User: Which surface of the target does this minibinder cover? The target is a molybdopterin-guanine dinucleotide biosynthesis protein B (MobB) domain-containing protein from a Candidatus Lokiarchaeota archaeon.

Target: MKVISVIGYSGSGKTHIIEFLIKKFKTEFDIEVSVIKYIHEHKIDEEGKDSFKFSEVGAVFSVIKNKFNQNAIYLNKKISLDALINWLNKSPYKVDLIIIESFRNVSYPTLLCVKELKDIDTQLNKNVKAISGLITLNKANEKRKDQIPIFSIEQNFERFTKIFKIS

Starting binder: NSDDDEAIFLLFLARRLIDFFSGAESAEIRVTPLSPGRYRLNVEFTLNGKEYEGEKDFDSGFDNDPRDILYGDDDDDGFFFPRR

Structure prediction before any mutation:
């Protein structure tokens, strides 16, 4: 089981890249991907739903199952990222790759998604191993400060898997 | 850390509850802390077009099984009552 990090500002192409990776790994490599996403701007639950109402009256967690075989767990308890990763790793179903999305203070190998060159330096950290996103729509942007490669994940998938050591 | 320990316990319990209600058409499950190590489980679910509800208090344990929580002493399906 491998863990990689994906970060980037809104509009960087991050979501598209994550969707591409999930589909490509599943269909071409039989690699099952799970995602842990950090959301800092709003509450996860929608006001007016029963699980939200239960959280307001003191429930520590709730589970909702619908007739479409969808399940959601709402946990109102502090939990570390590493504990979440460990819980997923002990799943009764296959988890080969975990993508952690929008966590900025982590030590996992990181893909930085940006729209423009100017967005790189404010987001770099020692764990960024590659840069991609909407920046790669113009190949002139593939030049690089600090020797971190900038390339299209879709066009250079093998390079991505080698850099991130995903077999 | 102790916060992770309770969160991990609750996440494993949630997984077991999802599995236990896997045959239901829909379910809403709520767990509320009552005191250290003691919880209240509330369940509403639909099975074969009928709605059921139940409530049970239980003590935390490392290997809590939803069957043990909900029934206590084997072979009695009377815990869940039709709502209608």
């Amino acid at each position: 089981m491998k863990v990689i990090s994906v970060i980037g500002y809104s509009g960087s192409g991050k979501t598209h890249i994550i969707e591409f990776l999930i589909k490509k790994f599943k269909t071409e490599f039989d690699i099952e991907v799970s995602v842990i996403k950090y959301i800092h701007e709003h509450k996860i639950d929608e006001e007016g739903k029963d699980s939200f109402k239960f959280s307001e009256v003191g429930a520590v967690f709730s589970v909702i199952k619908n007739k479409f075989n969808q399940n959601a767990i709402y946990l109102n308890k502090k939990i570390s990222l590493d504990a979440l990763i460990n819980w997923l790793n002990k799943s009764p179903y296959k988890v080969d790759l975990i993508i952690i999305e929008s966590f900025r203070n982590v030590s996992y190998p990181t893909l930085l998604c940006v729209k423009e060159l100017k967005d790189i330096d404010t987001q770099l950290n020692k764990n960024v191993k590659a840069i991609s996103g909407l920046i790669t729509l113009n190949k002139a942007n593939e030049k690089r400060k600090d020797q971190i490669p900038i390339f299209s994940i879709e066009q250079n998938f093998e390079r991505f898997t080698k850099i991130f050591k995903i077999s | 850390n102790s916060d992770d320990d309770e969160a991990i316990f609750l996440l494993f319990l949630a997984r077991r509850l999802i599995d236990f209600f896997s045959g239901a058409e829909s379910a809403e499950i709520r767990v509320t802390p009552l005191s250290p190590g003691r919880y209240r489980l509330n369940v509403e679910f639909t099975l074969n077009g009928k709605e059921y509800e139940g409530e049970k208090d239980f003590d935390s344990g490392f290997d809590n099984d939803p069957r043990d929580i909900l029934y206590g002493d084997d072979d009695d399906d009377g815990f869940f009552f039709p709502r209608r």

Advisor: It covers an exposed sheet edge and the largely hydrophobic face beside it. The binder's first strand pairs with the target's backbone from V60 to K67, while its first helix lies across target F61, I73, L75 and W87. All structures and binding effects here come from prediction, with no laboratory measurement behind them.

User: Binder D3, in the first helix, grazes target K77 and K78. S22, in a loop, grazes target K65, and P33, in the first strand, touches target V60. Which binds more tightly, the D3Y, S22Q, P33I variant or the starting design?

Advisor: Neither; they are predicted to be about equivalent, so the starting design stays. Y3 rests against target K78 and I79, while Q22 and I33 repeat the old contacts. The ring's added contact may be too peripheral to matter.

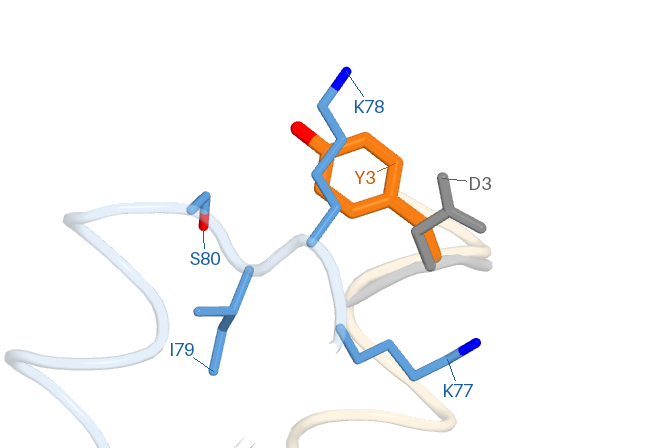
D3Y near target K77, K78, I79 and S80, with the old side chain gray, the new one orange and target residues blue. In every panel, a dashed line is a polar contact in that particular model; the text goes by what most predictions agree on, which may be fewer bonds.

User: S26, in the binder's first strand, touches target N66. What's S26E likely to do to binding?

Advisor: Likely nothing, by the prediction, so it is not kept. Glutamate reaches target K67 as well as N66, but no salt bridge appears. Exposed charges are well solvated, which may explain the lack of gain.

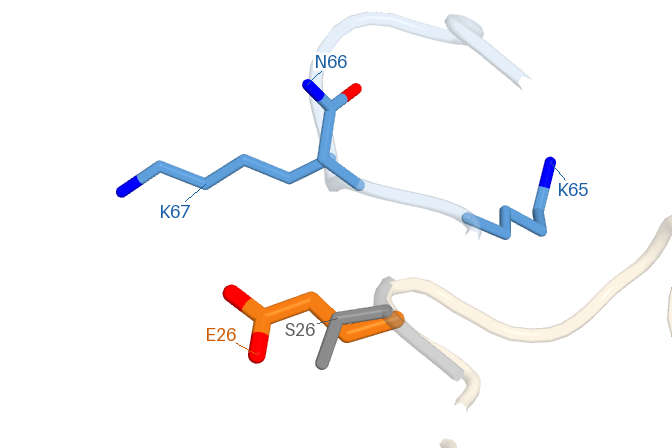
S26E beside target K65, N66 and K67.

User: Binder I29 meets target V63 through both a backbone hydrogen bond and its side chain. Does I29M raise, lower or preserve binding?

Advisor: It is predicted to preserve it, and I29 stays. Methionine keeps both interactions, suggesting that either hydrophobic side chain can cover this valine.

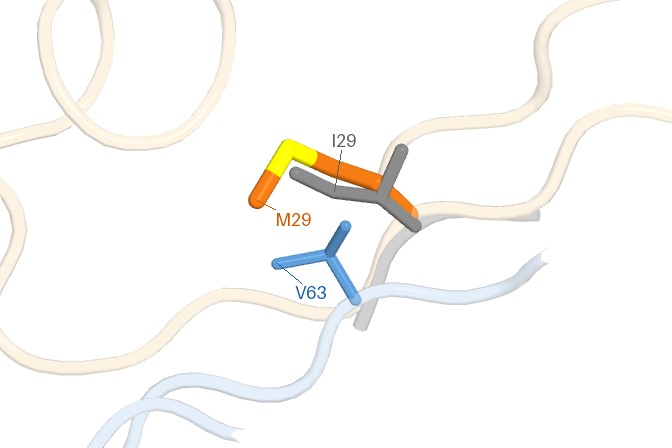
I29M against target V63.

User: In the binder's first helix, L11 touches target L75 and W87, with a backbone hydrogen bond to W87, and A14 faces target F61 and I73. Strand residue T32 skims target G58 to V60. True or false: L11M, A14K and T32L together strengthen binding.

Advisor: False; predicted binding gets far weaker, and the variant is dropped. It has no reliable placement on the target, so its contacts are unknown. I suspect A14K, which puts a long, charged chain where a methyl group meets hydrophobic residues, but the mutations are not separated.

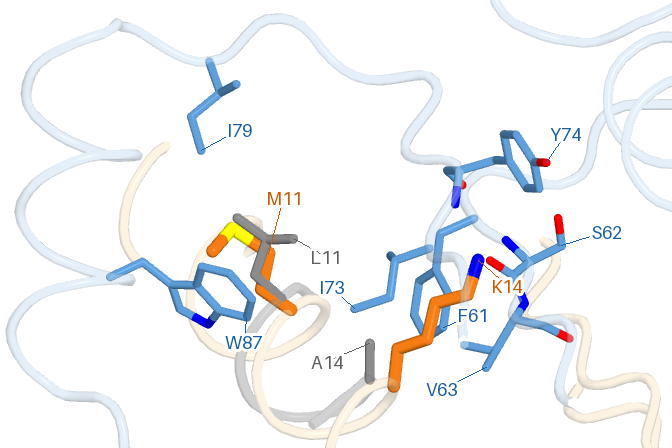
L11M and A14K overlaid on the earlier pose, with target F61, V63, I73 and W87.

User: R30, in the binder's first strand, lies against target F54. Would you call R30V a stronger or weaker binder?

Advisor: Stronger, as modelled, and it becomes the best design so far. Valine still touches F54, so the contacts alone don't explain the gain. Its branched side chain favors strand geometry and plausibly offers the ring a compact hydrophobic partner with less flexibility to lose.

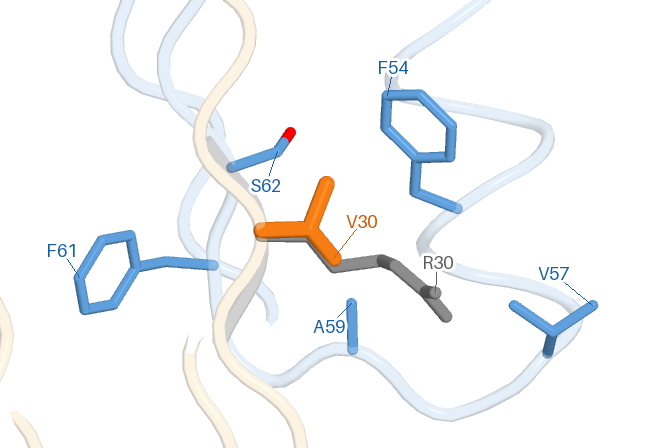
R30V near target F54, V57, A59, F61 and S62.

User: Binder E6 forms a salt bridge with target K77, and A14 faces target F61 and I73. F21 brushes target K65, and E25 pairs with the backbone of target K67. Would I regret ordering E6D, A14H, F21Y and E25S together?

Advisor: Probably; binding is predicted to be much worse than for the best design so far, which stands. No dependable complex emerges. Histidine may crowd the space around alanine, and the shorter aspartate may miss K77, though neither effect is isolated.

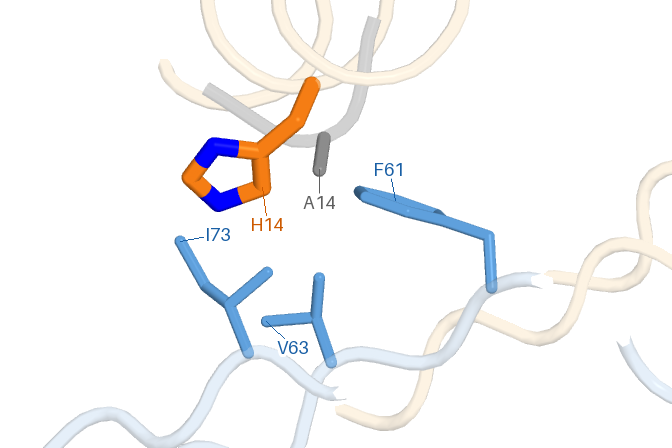
A14H with target F61, V63 and I73.

User: Binder D4 hydrogen-bonds to target S80 and touches A83, while A7 meets target K77 and I79. V30 touches target F54, and Y39, in the second strand, touches target V60. Which binds more tightly, the D4E, A7M, V30P, Y39L variant or the best design so far?

Advisor: The best design so far, by a wide predicted margin. The variant's position on the target is uncertain. Proline lacks an amide hydrogen and could distort the pairing strand, although the other mutations may contribute.

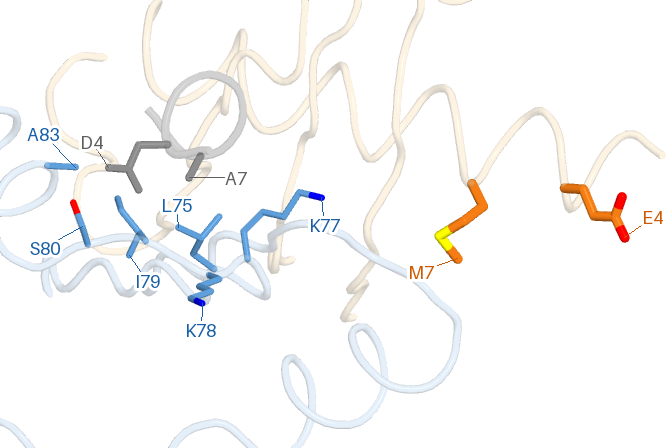
D4E and A7M overlaid on the earlier pose, near target K77, I79, S80 and A83.

User: Along the binder's first helix, I8 touches target A83, and F12 touches target W87 and K90. R15 hydrogen-bonds to the backbone of those last two and contacts target W87, S91 and P92. What are I8V, F12N and R15V likely to do?

Advisor: Likely enhance binding; the prediction makes this the best design so far. V8 now touches target W87, N12 hydrogen-bonds to it, and V15 nestles against W87, P92 and Y93. Binder D3 gains a salt bridge to target K77, while L11 loses its hydrogen bond to W87. Smaller side chains may fit around the tryptophan better, but the credit is shared.

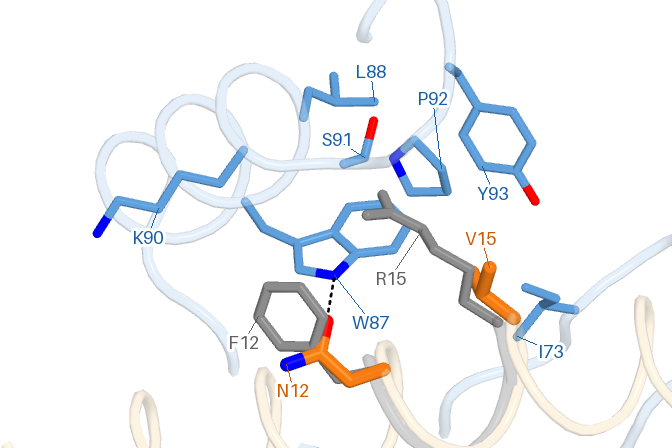
R15V and F12N around target W87, K90, P92 and Y93.

User: L70, in the binder's second helix, has no lasting contact with the target. Does L70F raise, lower or preserve binding?

Advisor: It preserves predicted binding and is not adopted. Phenylalanine makes no lasting contact either, which probably explains the tie. Binder V8 loses touch with target W87 at no evident cost.

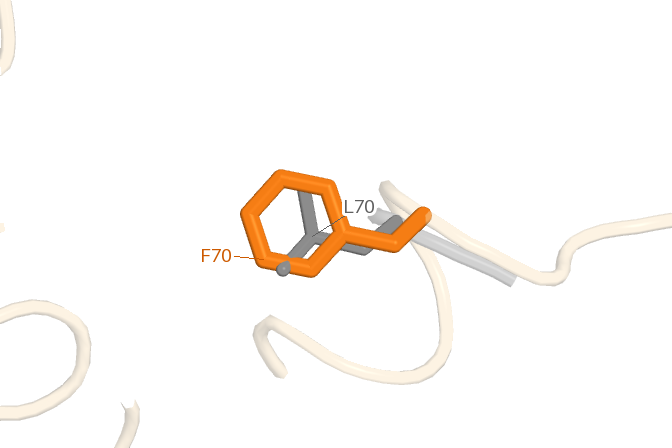
L70F, with no target residue near enough to draw.

User: In the binder's first strand, S26 now only grazes target K65, and E28 sits near the like-charged target D50. V31 touches target V60 and F61 and pairs with their backbone, while L34 has no steady partner. True or false: S26E, E28I, V31A and L34I together strengthen binding.

Advisor: True, modelled binding improves, and all four enter the best design so far. E26 reaches target N66 and K67, and I28 meets target F54. A31 keeps the backbone pairing and the F61 contact, while I34 stays clear of the target. Since S26E made no difference alone earlier, E28I is an appealing, unproven explanation: it trades charge repulsion for hydrophobic contact.

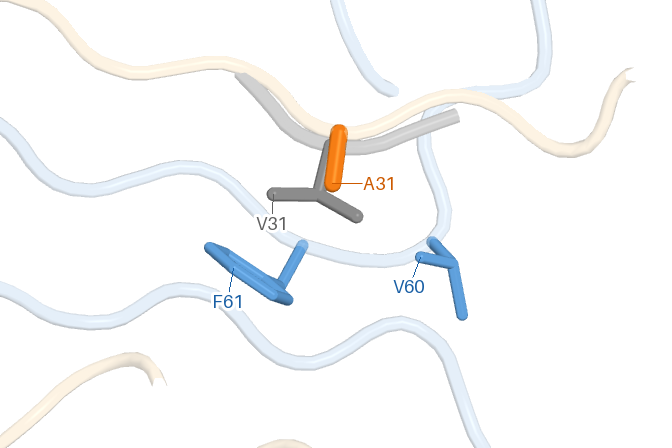
V31A beside target V60 and F61.

User: Binder A7 touches target K77 and I79, N12 hydrogen-bonds to target W87, and S22 makes a backbone hydrogen bond to target K65. With A7W, N12W and S22D, is the binder stronger or weaker?

Advisor: Weaker in the prediction, so these are discarded. W7 spreads over target L75, K77, I79, A83 and W87, and W12 covers target W87, S91 and P92. Yet the hydrogen bonds at binder positions 12 and 22 vanish, and binder L10 loses target L75. The large rings may displace the helix, so more contact need not mean a better fit.

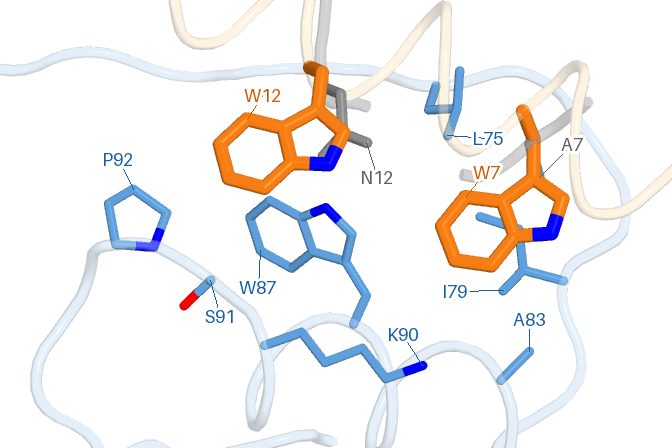
A7W and N12W among target L75, I79, A83, W87 and P92.

User: A24, in the loop before the binder's first strand, makes a backbone hydrogen bond to target K65. Is A24Y something I'd regret ordering?

Advisor: Probably; computed binding gets worse, so alanine stays. Tyrosine only brushes K65, and the hydrogen bond is gone. The bulky side chain may shift the loop without finding a partner to compensate.

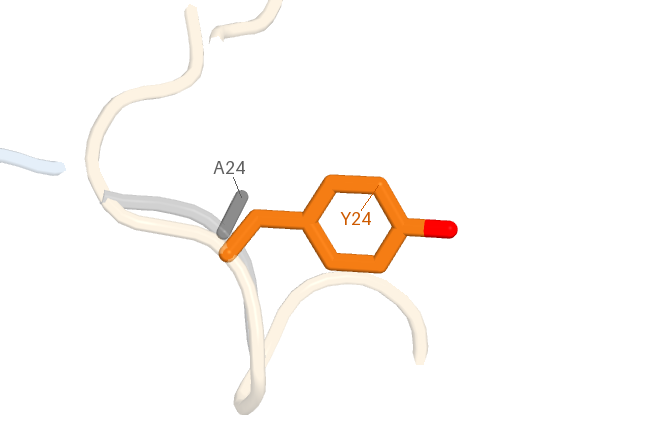
A24Y, with no target residue close enough to show.

User: Binder A14 faces target F61 and I73, V30 touches target F54, and T32 skims target G58 to V60. Which binds more tightly, the A14W, V30L, T32L variant or the best design so far?

Advisor: The best design so far; the variant is predicted to be far weaker and finds no convincing binding mode. Lysine, histidine and tryptophan at position 14 all accompany this result, suggesting there is little room there. Each comes with other mutations, though, including T32L twice.

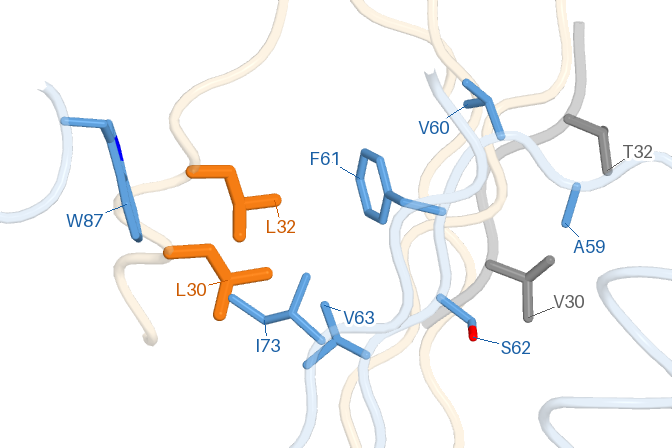
T32L and V30L overlaid on the earlier pose, near target A59, V60, F61 and S62.

User: Binder L10 touches target V60, F61 and L75, and I28 touches target F54. L41, in the second strand, grazes target F61. What are L10F, I28Y and L41E likely to do?

Advisor: Likely nothing; predicted binding is about level, so the best design so far remains. F10 keeps target V60 and F61 and exchanges L75 for K77. Y28 moves to target I64, and E41 makes no steady contact. The aromatic rings seem tolerated, though gains and losses could be cancelling.

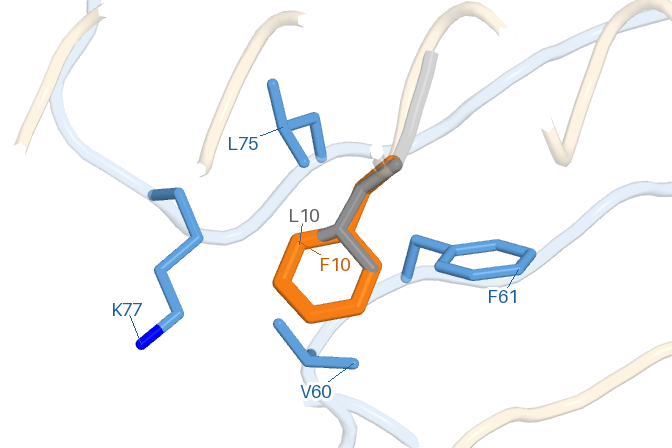
L10F with target V60, F61, L75 and K77.

User: Binder L11 touches target L75 and W87, E25 pairs with the backbone of target K67, and E26 touches target N66 and K67. Do L11W, E25Y and E26D raise, lower or preserve binding?

Advisor: They lower it sharply in the prediction and are not kept. W11 adds target I73 to its contacts, Y25 retains the pairing, and D26 hydrogen-bonds to the K67 backbone. Binder L10 loses target L75. Tryptophan may wedge the helix out of place, but the contacts don't account for so large a drop.

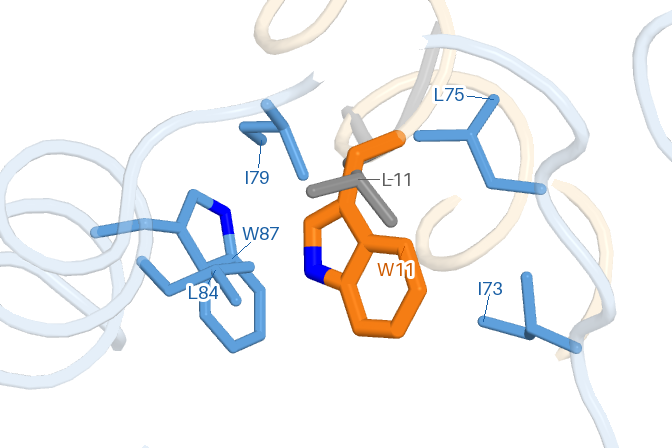
L11W among target I73, L75, I79, L84 and W87.

User: Which design is best overall, and what does this target want?

Advisor: The best carries I8V, F12N, R15V, S26E, E28I, R30V, V31A and L34I. It has a confidently modelled interface and is predicted to bind far better than the start.

Final binder: NSDDDEAVFLLNLAVRLIDFFSGAEEAIIVATPISPGRYRLNVEFTLNGKEYEGEKDFDSGFDNDPRDILYGDDDDDGFFFPRR

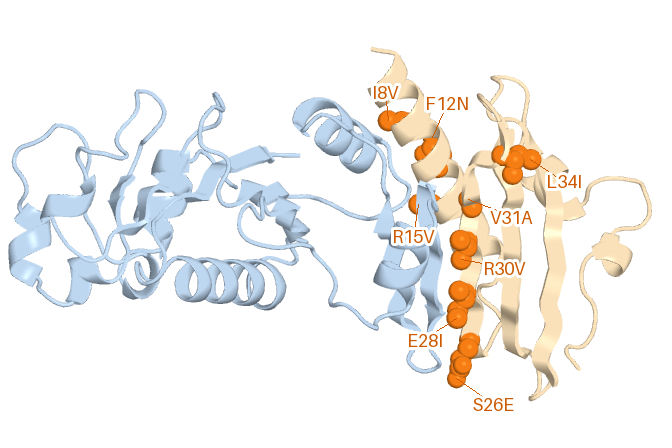
The final complex, with the target pale blue, the binder pale orange and side chains that differ from the start as orange spheres.

The predictions favor a regular strand in which binder positions 25, 27, 29 and 31 pair with target K67, K65, V63 and V60/F61. Hydrophobic side chains suit position 29, over target V63, and positions 28 and 30, beside target F54, with valine at 30 the clearest single gain.

On the helix, they favor alanine at 7 and 14, with hydrophobic L10, L11, L13, L17 and I18 covering the target face around F61, I73 and L75. Target W87 appears to suit a small hydrogen-bonding partner at 12 and a compact hydrophobe at 15. At the rim, binder D4 hydrogen-bonds to target S80, and the loop backbone engages target K65.

They disfavor tyrosine at 24. Less certainly, because these come in groups of mutations, they argue against larger residues at 14, tryptophan at 7, 11 or 12, proline within the pairing strand, and a negative charge near target D50.